Scientist: A helical arginine stands out on this target, a rhodanese-like domain-containing protein from Bacillota, because it meets two acidic side chains of our antibody Fv.

The target is: MNVKDSYYEITYKELLNLRDNKEYILIDIRPRYEYEKGHIQGALSVPQYELINSYNRLNKKKTYIFICQRGRNSRDVAITLMKYGYNTINLYKGMEAVDEYEEESN

The starting Fv is: VH: EVQLVESGGGLVQPGGSLRLSCAASGYSLAGNGAHWVRQAPGKGLEWVGYNVHYDGYTNYNEKFKGRFTISSDKSKNTAYLQMNSLRAEDTAVYYCSRFDILEGRIYWGQGTLVTVSS VL: DIQMTQSPSSLSASVGDRVTITCRASQAIYYYLAWYQQKPGKAPKLLIYSADDLETGVPSRFSGSGSGTDFTLTISSLQPEDFATYYCQELYSPPYTFGQGTKVEIK

The predicted pose of the binder on its target:
């Protein structure tokens, strides 16, 4: 049994370099109302519950970057799906990383 | 195989109401519900809206604000479009569709005609 | 709301011609774009998803390209069955807006 057990995460700055590359799919797993209040441009809204119920439709040739508010739920999702053979990455600190990045840029 | 079959279209007078149904097979609506798209005779395609069962989220094209409601019944694997206060300009073929956001595509039904006329 | 503008609104072409249809989004939609073919009295048929991925069973003469705001559908050698109306749709953010359509007619 080949189980992918390497966990990967990236910073928000690194994510910005990847979002125009269709080999990387950005998935915001927060509830839709949080996504609508503000989200990373280029990210699709797929709440965690929906993702769990449809993960078998993920493409094993793509890499999925998961985003939540603080980076914890998305870490667990990334690790779980990695164990099912998908290429997954977690955004370190989730949406909090966006706020920190924007504050530093001011 | 995924199949979507719309029904409930017909002739209705202005100001009337109509409920369209979309019976799904080959997948469960429990996940994403259904999207609705319409096409007036000789015109282009227009997205109407959708809802999601999990969190009660709804999103409608603002053009239809307050008049149309999208819902579904998990036990029947069926989505509904409730249309109220109908106007002549609501005359169209109404399609239901399944948007698979992870694949980035839409599966279509064959449509049901709604005619709003005196 | 994202506006999708197709060009041209219609075109005339002969069998064997290379046909190009463009679609422009009013803001970045990255690669979340689909192309559809529709014949009179029929539901739209998916041709291309994710900007350049060919749907199963669609002939290889159809191709998509572009990202961001500018997208192109190309038919490399037009066939008699390709005379139809073509639509693009953004699938990035609700409302999921369609282009106004491009009618491809026989010359």
């Amino acid at each position: 049994m080949n189980v992918k057990d390497s966990y990967y995460e990236i910073t928000y700055k690194e994510l910005l370099n990847l979002r125009d590359n269709k080999e990387y799919i950005l998935i915001d797993i927060r509830p839709r109302y949080e996504y609508e209040k503000g989200h990373i441009q280029g990210a699709l809204s797929v709440p965690q519950y929906e993702l769990i119920n449809s993960y078998n439709r993920l493409n094993k040739k793509k890499t999925y970057i998961f985003i939540c508010q603080r980076g914890r739920n998305s870490r667990d999702v990334a690790i779980t799906l990695m164990k099912y053979g998908y290429n997954t990455i977690n955004l370190y600190k989730g949406m909090e990383a966006v706020d920190e990045y924007e504050e530093e840029s001011n | 195989e995924v199949q979507l079959v719309e029904s409930g279209g017909g002739l209705v007078q202005p100001g009337g109401s109509l409920r369209l149904s979309c019976a799904a097979s080959g997948y469960s609506l429990a996940g994403n519900g259904a999207h609705w798209v319409r096409q007036a005779p000789g015109k282009g395609l227009e997205w109407v809206g959708y809802n999601v069962h999990y969190d009660g989220y709804t999103n409608y094209n603002e053009k239809f604000k307050g008049r149309f409601t999208i819902s579904s019944d998990k036990s029947k694997n069926t989505a509904y479009l409730q249309m109220n206060s109908l106007r002549a300009e609501d005359t169209a073929v109404y399609y239901c569709s399944r948007f698979d956001i992870l694949e980035g595509r839409i599966y279509w039904g064959q449509g049901t005609l709604v005619t709003v006329s005196s | 709301d994202i506006q999708m503008t197709q060009s041209p609104s219609s075109l005339s072409a002969s069998v064997g011609d290379r046909v190009t249809i463009t679609c422009r989004a009013s803001q970045a939609i990255y690669y979340y774009l689909a192309w559809y073919q529709q014949k009179p009295g029929k539901a739209p048929k998916l041709l291309i998803y994710s900007a350049d991925d060919l749907e199963t069973g669609v002939p290889s003469r159809f191709s998509g390209s572009g990202s961001g705001t500018d997208f192109t559908l190309t038919i490399s050698s037009l066939q008699p069955e390709d005379f139809a109306t073509y639509y693009c749709q953004e699938l990035y953010s609700p409302p999921y807006t369609f282009g106004q359509g491009t009618k491809v007619e026989i010359k």

Colleague: Every structure and effect here is predicted; none is measured. Numbering is sequential along each chain, with HC marking heavy-chain residues, LC light-chain ones, and the target's left unprefixed. That arginine is R57. The template is the best design so far.

Scientist: Does HC N32→D + HC L102→F gain or lose affinity?

Colleague: Neither; predicted affinity is about unchanged, so the template stays. In CDR-H1, the aspartate adds a salt bridge to R57. In CDR-H3, phenylalanine keeps leucine's contacts with V46 and L58 and adds I27, L51 and R57, without evident benefit.

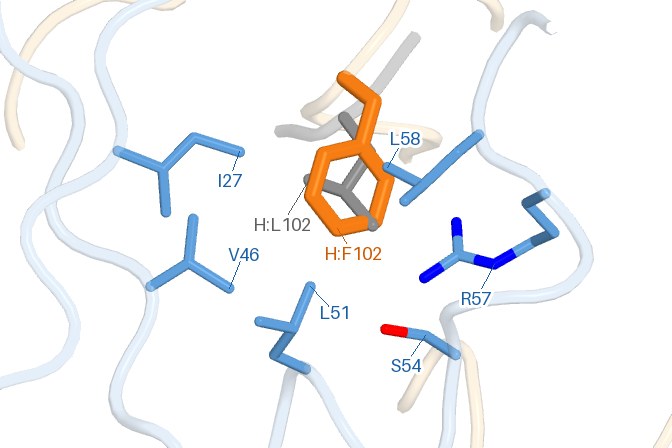
HC L102→F near V46, L51 and L58, with the old side chain gray, the new orange and target residues blue. In every panel, a dashed line is a polar contact in that particular model; the text goes by what most predictions agree on, which may be fewer bonds.

Scientist: Is LC Y30→D + LC L91→V likely to hurt?

Colleague: Yes, badly; no reliable pose is predicted. The CDR-L1 tyrosine lies against R19, Q41 and G42, a surface a short, charged aspartate probably cannot cover. The leucine only grazes L44.

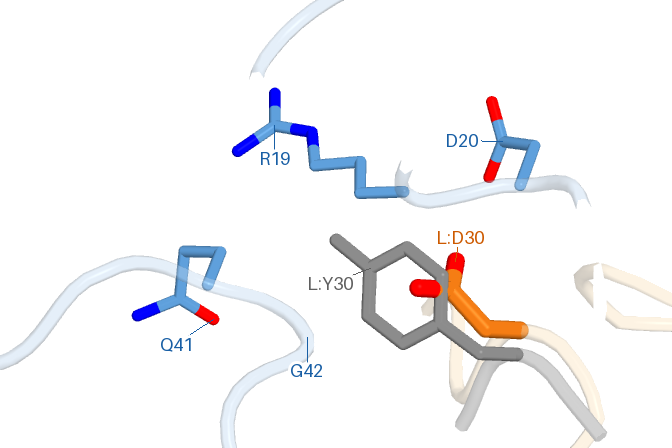
LC Y30→D, overlaid on the template's pose, near R19, Q41 and G42.

Scientist: Does LC Y30→F + LC Y31→F make a better or worse binder?

Colleague: A better one, as modelled, and the new template. LC F30 adds D20 to its contacts. LC F31 gives up a hydrogen bond to the Y24 backbone, stays on K22 and I25, and adds N21. Apparently the rings suffice without hydroxyls. HC Y50 also gains a hydrogen bond to R32.

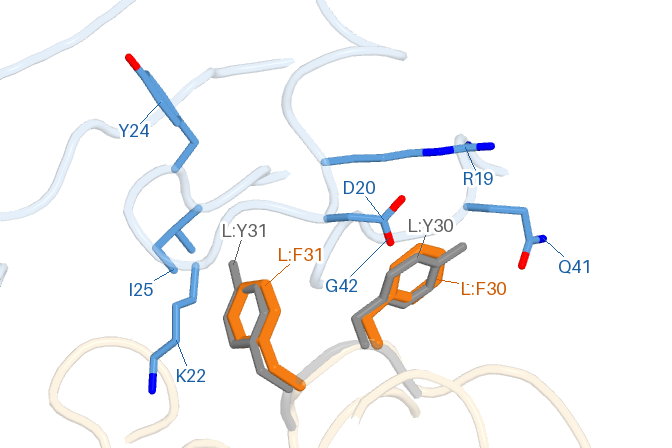
LC Y30→F + LC Y31→F near R19, K22, I25 and Q41.

Scientist: Does binding survive HC Y50→H + LC Y32→G intact?

Colleague: No, it is predicted to weaken sharply, with no dependable pose. Histidine may not reach R32 as tyrosine does, and glycine removes the ring covering hydrophobic L44. Either could be responsible.

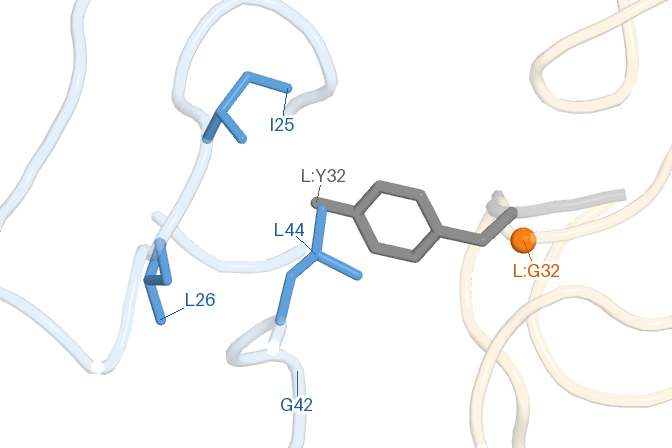
LC Y32→G, overlaid on the template's pose, near G42 and L44.

Scientist: Up, down or flat for HC Y57→W + LC F30→L?

Colleague: Far down in the prediction, and the pose is uncertain. The CDR-H2 tyrosine rests on R32 and hydrogen-bonds to E36; tryptophan is bulkier and lacks its hydroxyl. Leucine meanwhile removes the flat ring from the R19 patch.

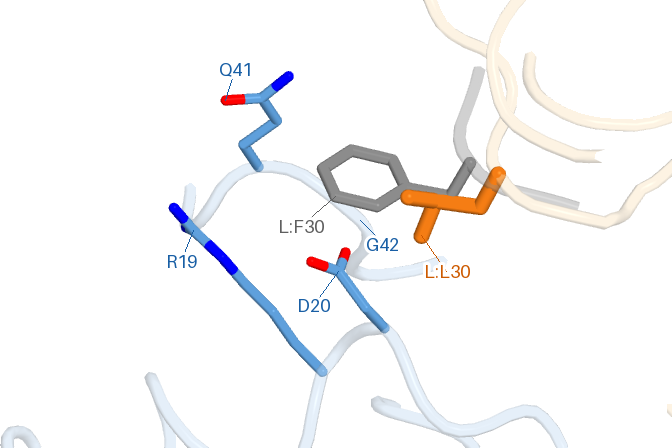
LC F30→L near R19, D20, Q41 and G42.

Scientist: Does HC Y57→A + LC L91→V gain or lose?

Colleague: Neither, computationally; the template stands. Alanine loses E36 and hardly reaches R32, so that tyrosine seems dispensable. Valine skims L44 as leucine does, which suggests LC Y30→D caused the earlier loss.

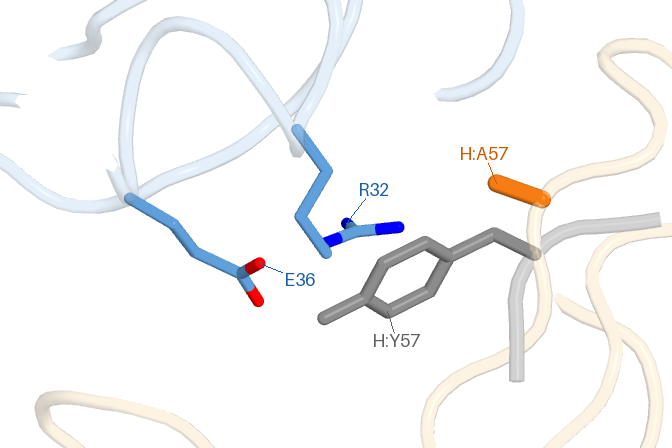
HC Y57→A beside R32 and E36.

Scientist: Would HC L102→T + HC E103→K + LC F30→Y + LC F31→L hurt?

Colleague: Yes, severely, with no convincing pose predicted. Threonine offers less hydrophobic surface to I27, V46 and L58, and lysine brings positive charge beside R57. The LC changes restore one hydroxyl and remove the ring on K22 and I25. The effects cannot be separated.

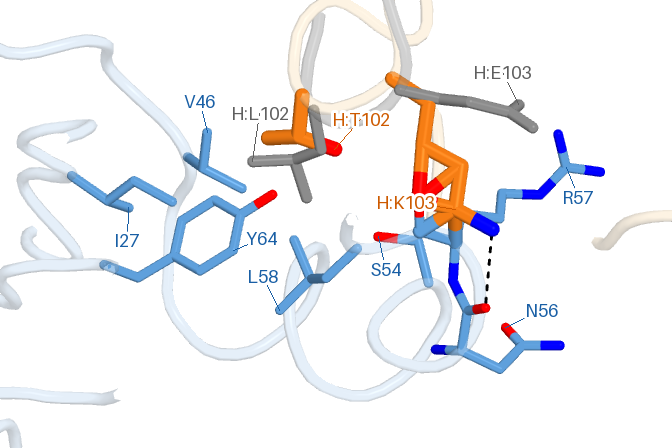
HC L102→T + HC E103→K near V46, R57 and L58.

Scientist: Better or worse with LC F30→W + LC S93→L?

Colleague: Better in the model, so both enter the template. Tryptophan keeps R19, Q41 and G42 but drops D20. In CDR-L3, leucine sits against Y35, which serine scarcely reaches, plausibly adding nonpolar contact.

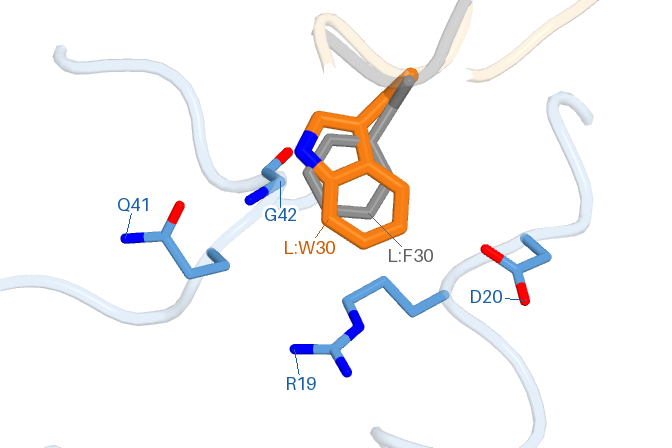
LC F30→W near R19, D20, Q41 and G42.

Scientist: Does binding survive HC D100→R + LC S50→G + LC D53→E + LC Y92→K?

Colleague: No, predicted binding falls steeply and the pose becomes unreliable. Arginine may repel R57. The CDR-L2 changes alter two partners of K22, one using its backbone, the other a salt bridge. Lysine replaces a tyrosine that covers G42 and hydrogen-bonds to its backbone.

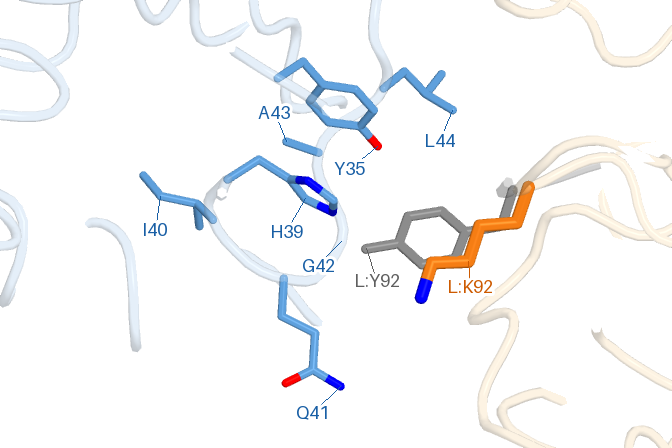
LC Y92→K near H39, G42 and L44.

Scientist: Up, down or flat for HC L102→F + HC E103→Q?

Colleague: Flat, as computed, so neither is kept. Phenylalanine adds contact with R57, and glutamine hydrogen-bonds to its backbone, where glutamate makes only glancing contact. Elsewhere, HC D55 gains a hydrogen bond to Y49, while HC Y50 loses its own to R32.

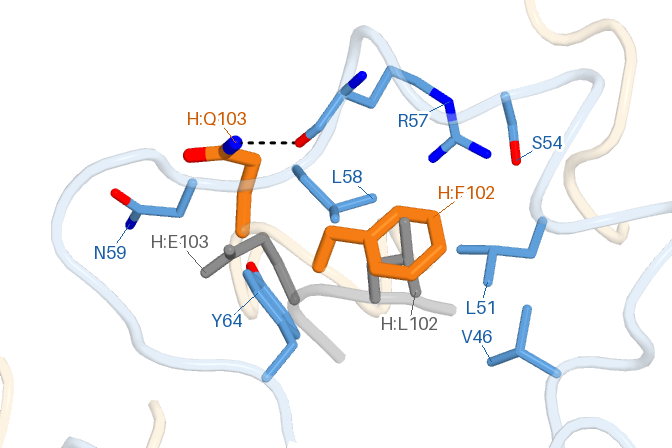
HC L102→F + HC E103→Q near V46, R57 and L58.

Scientist: Does HC Y50→D + LC Y92→F gain or lose affinity?

Colleague: It loses a great deal of predicted affinity. Aspartate drops the bond to R32. Phenylalanine touches G42 and L44 but has no hydroxyl to bond with the G42 backbone. The HC D55 salt bridge to R32 goes too, as do contacts with V46 and R19.

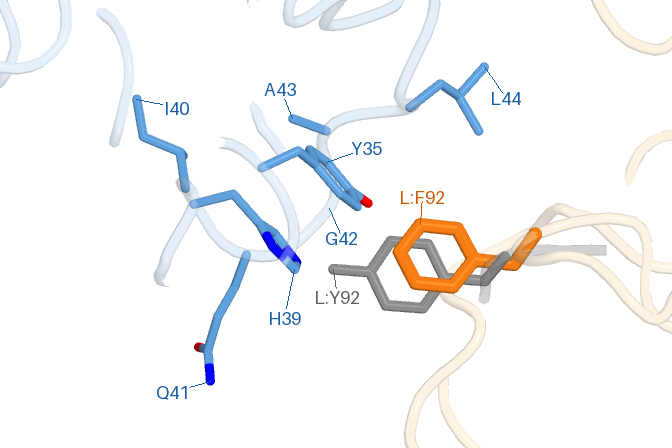
LC Y92→F near G42 and L44.

Scientist: Is HC Y57→E + LC Y32→L likely to hurt?

Colleague: Yes, heavily; the prediction finds no trustworthy pose. Since alanine is tolerated at HC 57, losing that ring is an unlikely cause. Glutamate may repel E36, or leucine may cover L44 poorly.

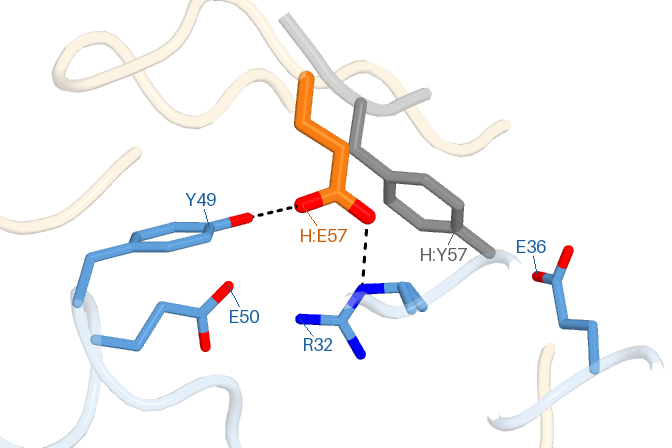
HC Y57→E near R32, E36 and E50.

Scientist: Better or worse with HC Y54→L + HC D55→N + HC F99→Y + HC G104→L?

Colleague: Predicted better, and all four join the template. HC L54 extends from Y49 to E50 and N53. Asparagine gives up the R32 salt bridge but hydrogen-bonds to E50, perhaps relieving repulsion between two acids. The CDR-H3 changes make no lasting target contact, though HC Y27 now meets R57.

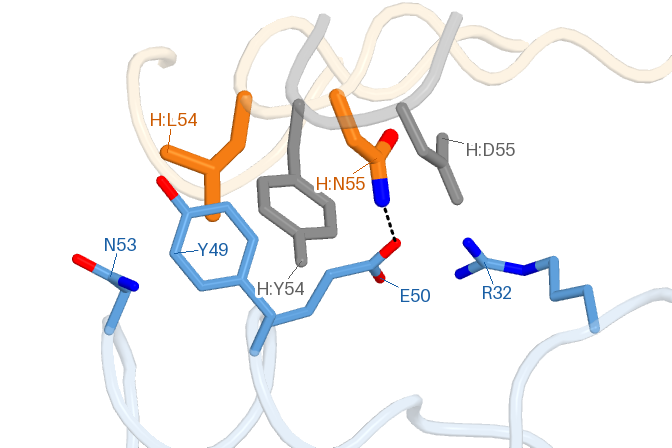
HC Y54→L + HC D55→N near R32, Y49, E50 and N53.

Scientist: Does binding survive HC Y57→K + LC F31→Y?

Colleague: No, it weakens greatly in the model. Lysine loses the E36 hydrogen bond and the packing on R32, which may repel it. Tyrosine regains the Y24 backbone bond but leaves I25, and HC L54 loses E50 and N53.

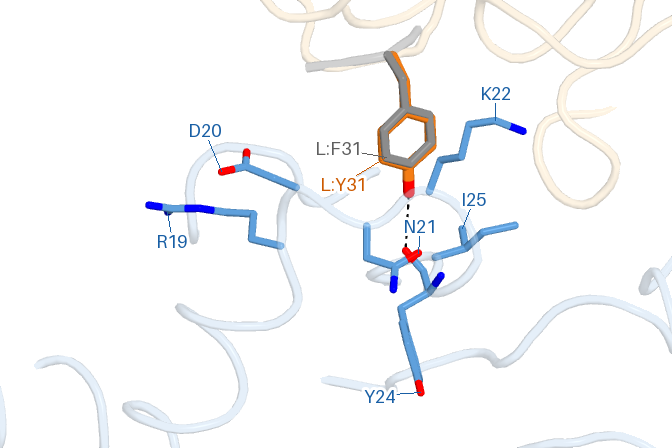
LC F31→Y near K22, Y24 and I25.

Scientist: Up, down or flat for HC E103→Q + LC W30→F?

Colleague: Up, by prediction, giving a new template. Glutamine still lies against R57 and adds a hydrogen bond to its backbone. Phenylalanine holds R19, Q41 and G42 without D20, and LC Y32 reaches G42. Glutamine also appears in a flat variant, so it cannot take sole credit.

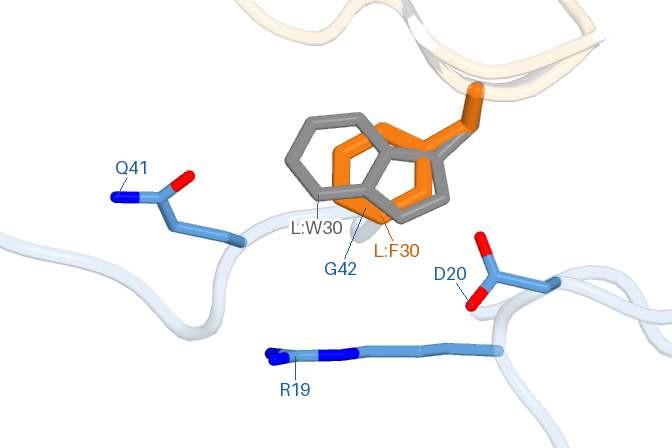
LC W30→F near R19, D20, Q41 and G42.

Scientist: Does LC F30→L + LC S50→D gain or lose?

Colleague: It loses predicted affinity. Leucine touches the same residues as phenylalanine, and aspartate keeps the backbone bond to K22, so the contacts leave this unexplained.

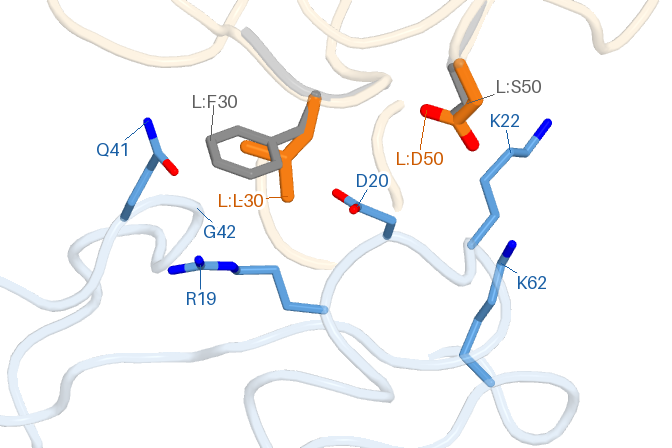
LC F30→L + LC S50→D near R19, K22 and Q41.

Scientist: Would HC Y27→L + HC Y50→V + HC L54→D + LC Y92→K hurt?

Colleague: Yes, the expected loss is large. Leucine retains R57, and valine loses a faint R32 contact. Aspartate bonds to N53 but puts an acid against E50. Lysine forfeits tyrosine's hydrogen bonds to H39 and G42 and its packing on G42 and L44, plausibly a major cost.

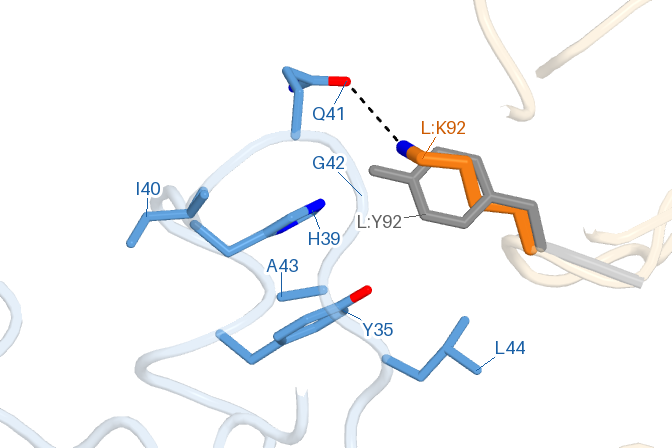
LC Y92→K near H39, G42 and L44.

Scientist: Better or worse with HC L104→R + LC F30→I?

Colleague: Much worse, as modelled. Isoleucine loses R19. Arginine trades a light touch on L44 for others on N59 and the like-charged K62, and HC Q103 loses its bond to the R57 backbone.

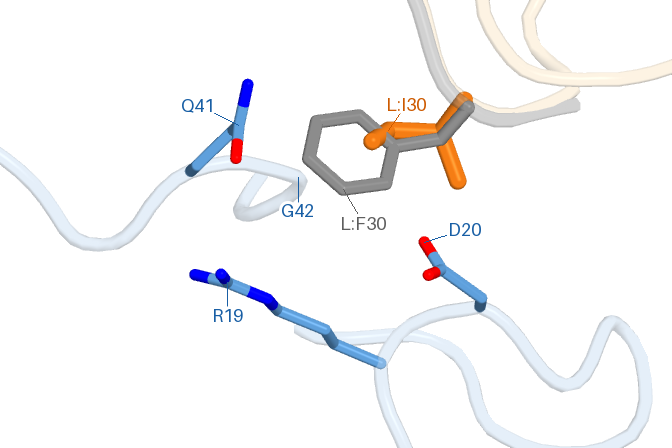
LC F30→I near R19, Q41 and G42.

Scientist: Which design is best overall?

Colleague: The template carrying HC Y54→L + HC D55→N + HC F99→Y + HC E103→Q + HC G104→L + LC Y30→F + LC Y31→F + LC S93→L. It is predicted to bind far better than the start, with a confident interface.

Its sequence is: VH: EVQLVESGGGLVQPGGSLRLSCAASGYSLAGNGAHWVRQAPGKGLEWVGYNVHLNGYTNYNEKFKGRFTISSDKSKNTAYLQMNSLRAEDTAVYYCSRYDILQLRIYWGQGTLVTVSS VL: DIQMTQSPSSLSASVGDRVTITCRASQAIFFYLAWYQQKPGKAPKLLIYSADDLETGVPSRFSGSGSGTDFTLTISSLQPEDFATYYCQELYLPPYTFGQGTKVEIK

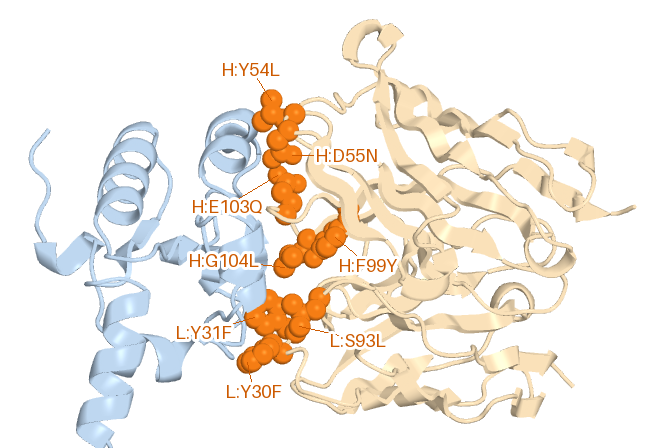
The final complex, with the target pale blue, the binder pale orange and side chains differing from the start as orange spheres.

Scientist: So what does this target want?

Colleague: The predictions favor aromatic LC residues: phenylalanine or tryptophan at 30 against R19, Q41 and G42, phenylalanine at 31 on K22 and I25, and tyrosines at 32 and 92 around G42 and L44. LC D52 and LC D53 pair with K22, and LC L93 covers Y35.

They also favor hydrophobic HC I101 and HC L102 over L44, V46 and L58, with HC D100 and HC Q103 meeting R57, and neutral HC L54 and HC N55 by E50.

They argue against nonaromatic residues at LC 30 or LC 32, losing tyrosine at LC 92 or HC 50, positive charge near R57, and charge or extra bulk at HC 57. Those cautions remain inferences, since every variant combines changes.